# Single edits to a nanobody against an arginine repressor

The target was the arginine repressor of the Enterobacter cloacae complex.

Target sequence: MNPQLRPAPDAARTVSEMVVSVEHNSEFILIHTVAGYGRAVARILDYHQLPEILGVVAGSSIVWVAPRVVKRTALVHKQINYFTQNALIFTKNRLH

Starting nanobody sequence: QVQLVESGGGLVQAGGSLRLSCAASGSILSAYVAGWYRQAPGKQRELVATIMSNGVPNYADSVKGRFTISRDNAKNTVYLQMNSLKPEDTAVYYCRHMQSRGRRVLDYWGQGTQVTVSS

Predicted complex (target, then binder):
């Protein structure tokens, strides 16, 4: 068996593998994703139920996050950055 | 290439109502976020209400319970129903549509409509 053909250990991957950048405009946080992963990132974010997030909408490569308190947008941006670096994902649809 | 067409502003007595509307023309995409902002003389522009494409609204504390934002995605139009108006609601009200094409954020503002609430 060639070890180089063996897939990497199936450790859970972080959301950061699907994220290009996390930005904000002082009112909303914008997550730019790898094309086709916008809705997946949004679903995972929504699953973790971060208390300072009011709402989330996604397209194919972008996620819009509304902070619950606009004055805290920069704080929520930091929380989302931490989330994207540390939150685990499963890349196979048959995982339940 | 997108133009925002605002209507519904004007002069009204305190306790009265106005309905603002804002239609985006020239775009086939629904805004991910649309909303209303206002600016009184000598003050910074402030959020009044926003609504996401999935219908989730957000309101400034000063207007909660009095203002209702809604949208018609098929018409690319956002509405602001303003009830129980107060003199402190007097401002220029700006419509905003935020759209995206792929990863490109497209952020449009209207030219504003005056709302004046007299006592």
């Amino acid at each position: 068996m060639n070890p180089q053909l063996r897939p990497a250990p199936d450790a859970a991957r972080t959301v950061s593998e699907m994220v290009v950048s996390v930005e904000h405009n002082s009112e909303f946080i914008l997550i730019h994703t790898v094309a086709g992963y916008g809705r997946a990132v949004a679903r995972i974010l929504d699953y973790h139920q971060l208390p300072e997030i009011l709402g989330v909408v996604a397209g194919s490569s972008i996620v819009w996050v509304a902070p619950r308190v606009v004055k805290r947008t920069a704080l929520v941006h930091k929380q989302i950055n931490y989330f994207t670096q540390n939150a685990l994902i499963f890349t196979k649809n048959r995982l339940h | 290439q997108v133009q925002l067409v605002e209507s519904g502003g004007g002069l009204v007595q305190a306790g009265g109502s106005l309905r603002l509307s804002c239609a985006a023309s020239g775009s086939i995409l629904s805004a991910y976020v649309a909303g209303w902002y206002r600016q009184a003389p000598g003050k910074q522009r402030e959020l009044v209400a926003t609504i996401m494409s999935n219908g989730v609204p957000n309101y400034a504390d000063s207007v909660k319970g009095r203002f209702t934002i809604s949208r018609d995605n098929a018409k690319n139009t956002v509405y602001l129903q303003m009830n129980s108006l107060k003199p402190e609601d007097t401002a220029v009200y700006y419509c905003r549509h935020m759209q995206s094409r792929g990863r490109r954020v497209l952020d449009y503002w209207g030219q504003g409509t005056q709302v004046t609430v007299s006592s």

The site lay on the target's strands, with hydrophobic L54, V57, I62 and W64, and on loops carrying E27, F28 and S61. Numbering is sequential along each chain, and every edit refers to the binder. All structures and effects on binding were computed by structure prediction, not measured.

## 1. G102S

The predicted effect of G102S on affinity was strongly detrimental. In CDR3, the glycine backbone had hydrogen-bonded to target S61, whereas the serine variant could not be placed reliably. The loop may need glycine's flexibility or small size.

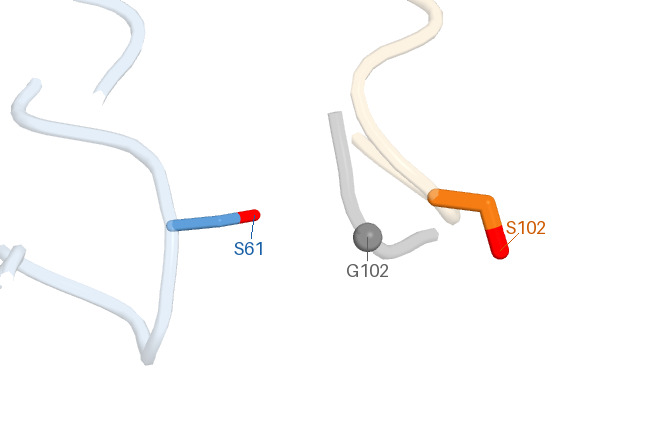
G102S beside target S61, with the old residue in gray, the new in orange and the target in blue. Throughout, dashed lines are the polar contacts of just the one model drawn; some don't hold up in repeat predictions, and the text doesn't count them.

## 2. N58W

The computed binding call for N58W was a gain. In CDR2, asparagine had contacted only target L54. Tryptophan kept that contact, reached target V70 and hydrogen-bonded to the backbone of target R68. Its large ring and NH donor probably suited this mix of nonpolar side chains and accessible backbone. The edit was carried forward.

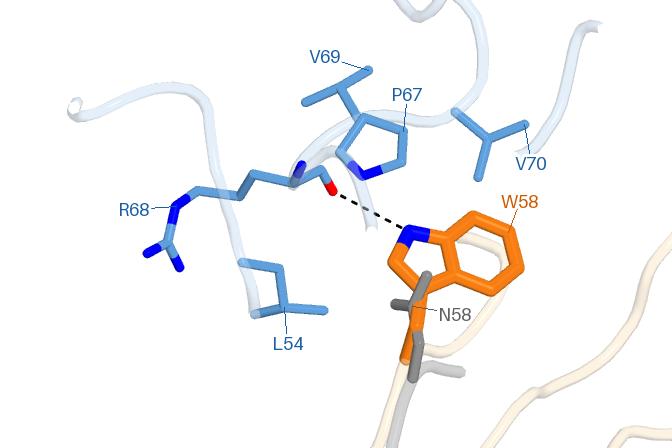
N58W with target L54, P67, R68, V69 and V70.

## 3. N54G

The binder with N54G was predicted to be far weaker than the running best. This CDR2 asparagine had hydrogen-bonded to the backbone of target V56 and rested against target V57. Glycine has no side chain for either role, which may explain why no dependable complex emerged.

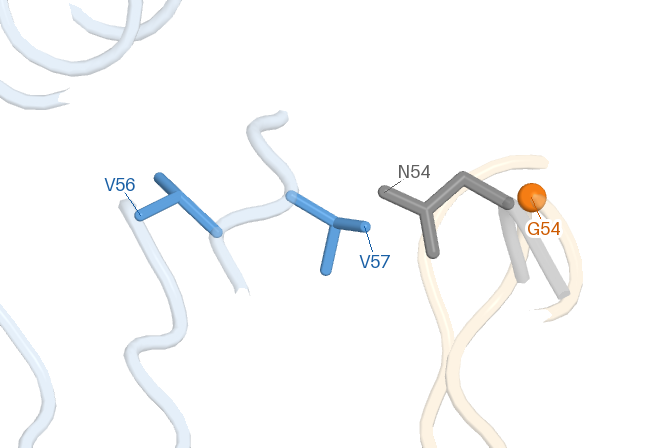
N54G laid onto the earlier pose, with target V56 and V57.

## 4. M52F

M52F had a severely detrimental effect on modelled affinity. The CDR2 methionine had lain across target G55, V56, V57, W64 and A66, and with phenylalanine the binder's placement became uncertain. A rigid ring presumably could not follow the surface as the flexible chain had.

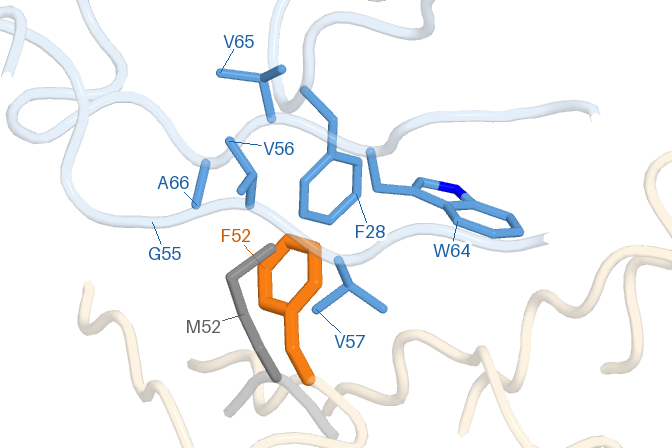
M52F with target F28, G55 to V57 and W64 to A66.

## 5. G102I

For G102I, the computed call was a large loss. In the running best, the glycine only grazed target S61 and I62, yet isoleucine left no trustworthy pose. Such faint contacts did not explain the loss; crowding or loop strain might.

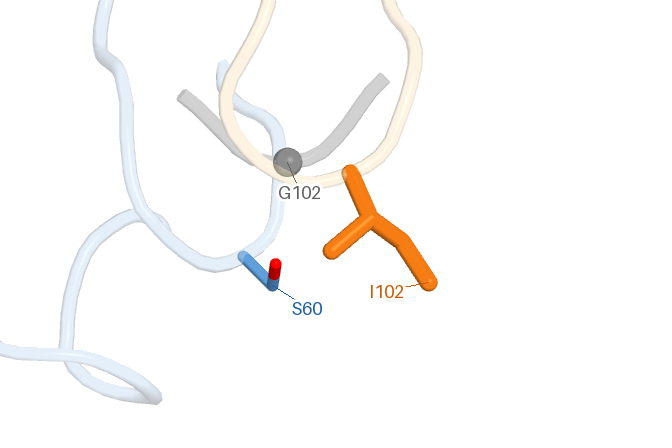
G102I laid onto the earlier pose, near target S60.

## 6. M52V

With M52V, the binder was expected to be much weaker than the running best. Methionine's span from target V57 to W64 and A66 gave way to an unresolved binding mode. Valine was probably too short, and together with phenylalanine it suggested that hydrophobicity alone was insufficient here.

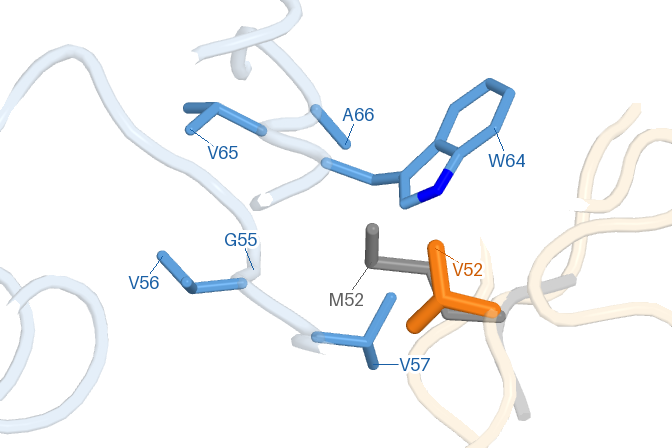
M52V laid onto the earlier pose, with target G55 to V57 and W64 to A66.

## 7. N54S

The modelled effect of N54S on affinity was highly detrimental. Asparagine's bond to the target V56 backbone had no clear replacement, as the variant found no settled position. Serine can also donate a hydrogen bond, but may have lacked the reach.

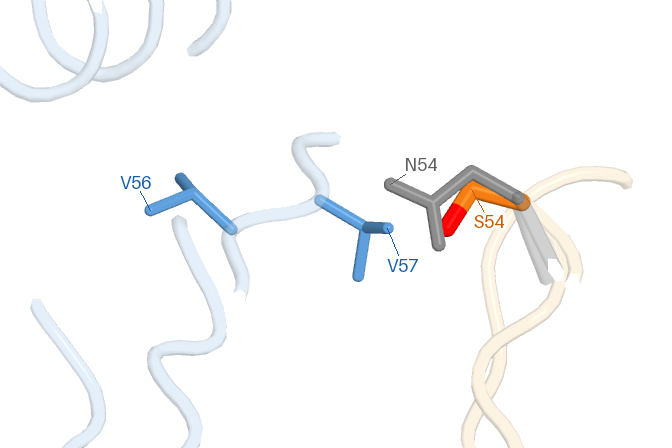
N54S laid onto the earlier pose, with target V56 and V57.

## 8. Y32I

The binding prediction for Y32I was a large loss. The CDR1 tyrosine had covered target V57, A58, G59 and W64, while isoleucine gave no reliable complex. A branched aliphatic chain seemed a poor substitute for a flat ring on this surface.

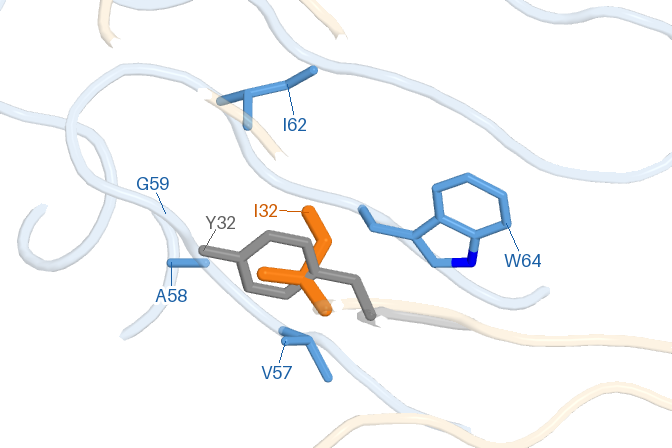
Y32I with target V57, A58, G59, I62 and W64.

## 9. V33S

The V33S binder was modelled as far weaker than the running best. In CDR1, valine had sat against target F28 and W64; with serine, the pose was uncertain. A small polar group likely matched these two aromatic rings poorly.

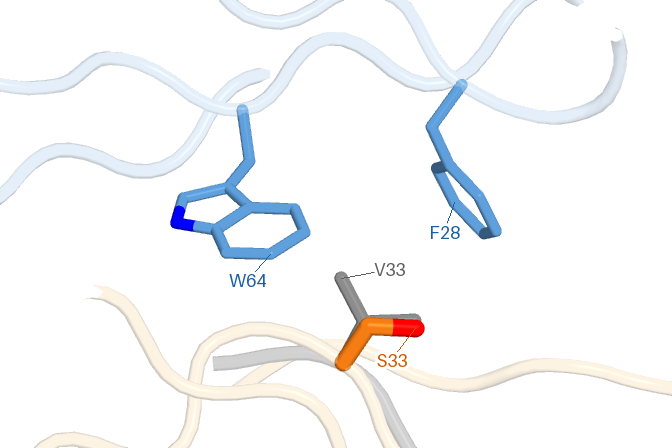
V33S laid onto the earlier pose, with target F28 and W64.

## 10. R103L

The expected effect of R103L on affinity was strongly detrimental. The CDR3 arginine had hydrogen-bonded to the backbone of target T33, and the leucine variant had no convincing placement. Leucine's side chain cannot form hydrogen bonds, so a polar anchor may have been lost.

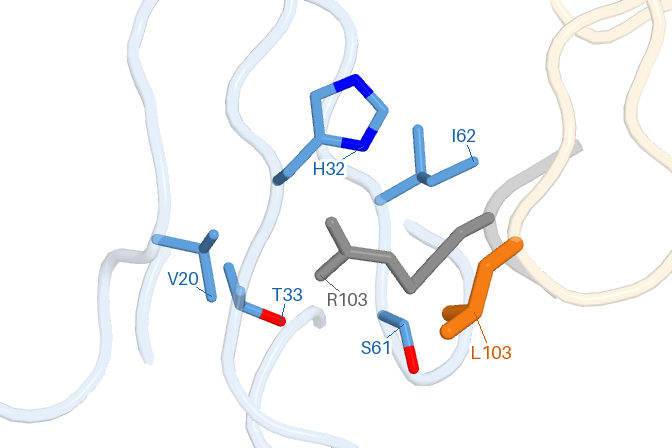
R103L with target V20, H32, T33, S61 and I62.

## 11. V56E

The computed call for V56E was a heavy loss. This CDR2 valine had leaned on target L54, whereas glutamate left the complex poorly defined. Placing a charge against that leucine was probably costly.

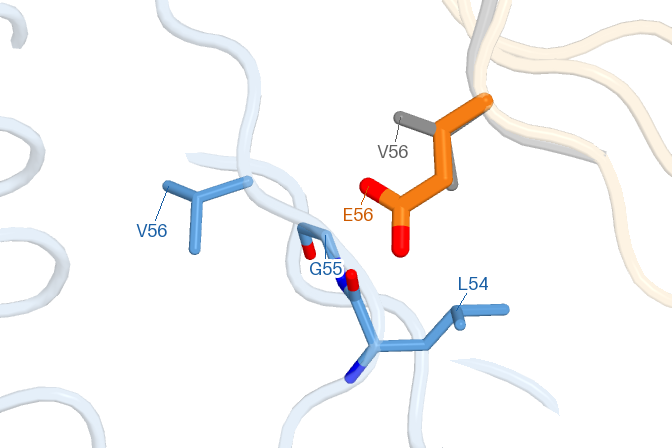
Binder V56E laid onto the earlier pose, with target L54, G55 and V56.

## 12. G102L

The binder carrying G102L was predicted to be much weaker than the running best. Glycine had only brushed target S61 and I62, but leucine could not be positioned with confidence. Because small serine had also fared badly, a need for glycine's backbone freedom seemed plausible.

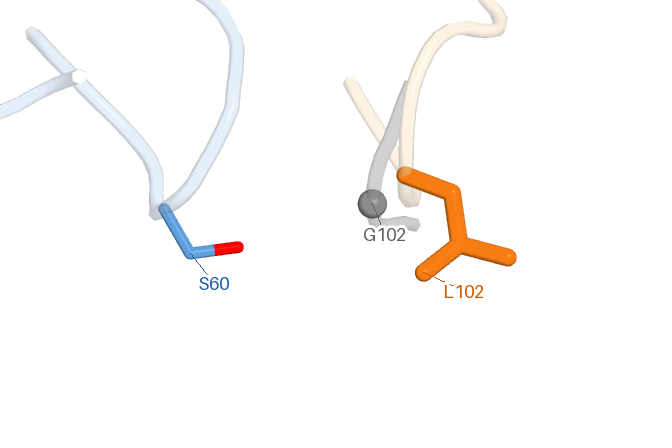
G102L laid onto the earlier pose, near target S60.

## 13. P57A

The predicted effect of P57A on affinity was beneficial. Proline and alanine at this CDR2 position both made only marginal contact with target L54, so the contacts did not explain the gain. Removing proline's constraint may have let neighbouring residues settle. The edit joined N58W in the running best.

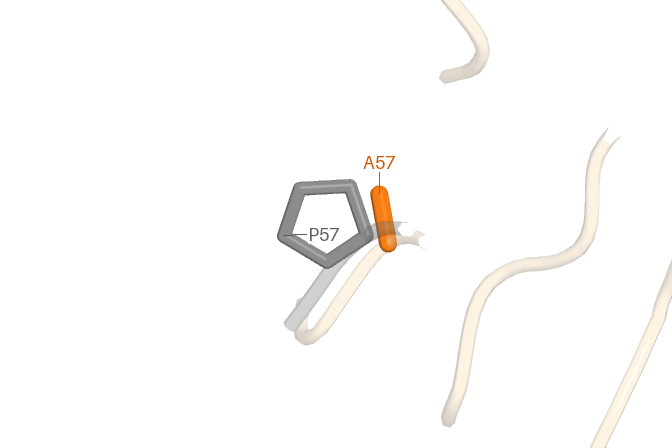
P57A, with no target residue close enough to be drawn.

## 14. Y32H

The modelled binding call for Y32H was a gain. Histidine kept tyrosine's contacts with target V57 and W64 and gave up target G59. Elsewhere, binder S100 gained packing and a hydrogen bond with target W64. The smaller ring may have preserved a flat face while making room for CDR3. The edit was kept.

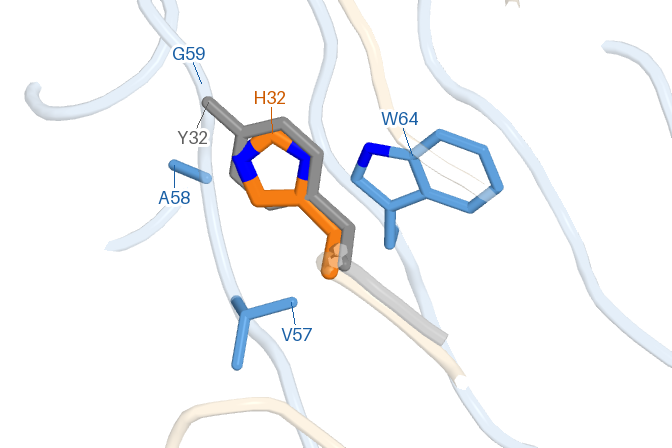
Y32H with target V57, A58, G59 and W64.

## 15. W58N

With the reversion W58N, the binder was predicted to be weaker than the running best. Asparagine still touched target L54 and V70, but bonded to the backbone of target P67 instead of R68. Binder S100 lost its hydrogen bond to target W64, and binder V105 lost contact with target L30. Tryptophan, which was retained, thus appeared to help seat the wider interface.

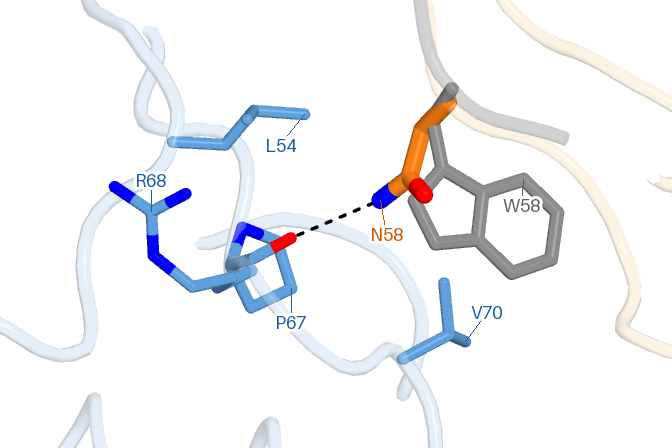
W58N with target L54, P67, R68 and V70.

## 16. V33I

V33I was expected to have essentially no effect on affinity. Isoleucine met target F28 and W64 just as valine had, suggesting that an extra carbon was tolerated but added little. The running best kept valine.

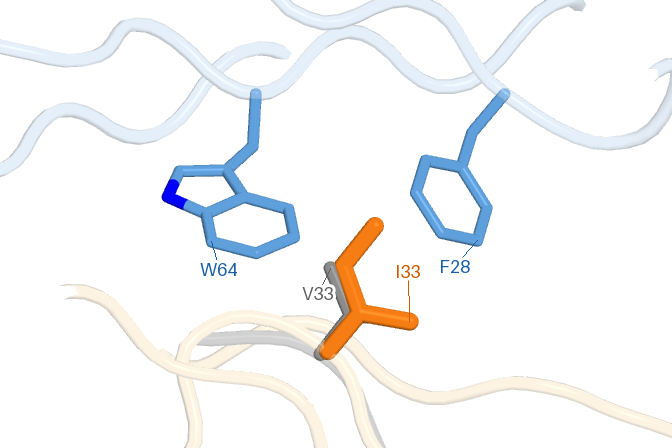
V33I with target F28 and W64.

## The best design and what the target favored

The best design carried Y32H+P57A+N58W. It was predicted to bind far better than the start, with a confidently modelled interface.

Final sequence: QVQLVESGGGLVQAGGSLRLSCAASGSILSAHVAGWYRQAPGKQRELVATIMSNGVAWYADSVKGRFTISRDNAKNTVYLQMNSLKPEDTAVYYCRHMQSRGRRVLDYWGQGTQVTVSS

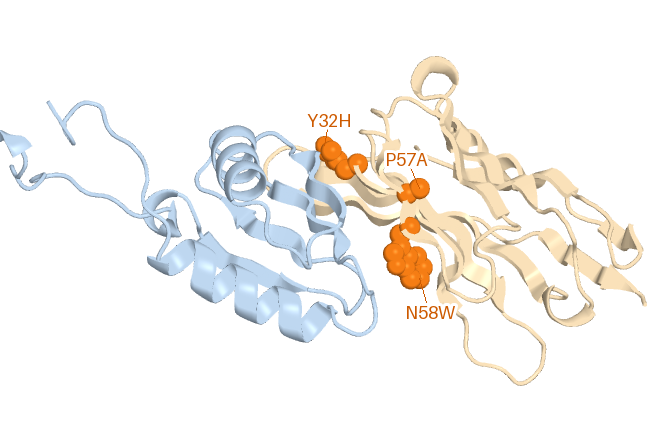
The final complex, with the target in pale blue, the binder in pale orange and the changed side chains as orange spheres.

The predictions favored closely fitted packing around target F28, V57 and W64. On the binder, this meant flexible methionine at 52, valine or isoleucine at 33, and a flat ring at 32, preferably histidine. Near target L54, they favored nonpolar valine at binder position 56, alanine over proline at 57, and tryptophan at 58.

Binder N54, W58 and R103 supplied hydrogen bonds to the target backbone and were best retained. Binder Y37 and R96 held target E27 through a hydrogen bond and a salt bridge, respectively, while binder M98, S100 and V105 met target W64, although none of these five was varied.

The changes to avoid in the binder, according to the predictions, were replacing G102, shortening N54, putting a ring or short branched chain at 52, using an aliphatic residue at 32 or 103, and introducing polarity at 33 or negative charge at 56.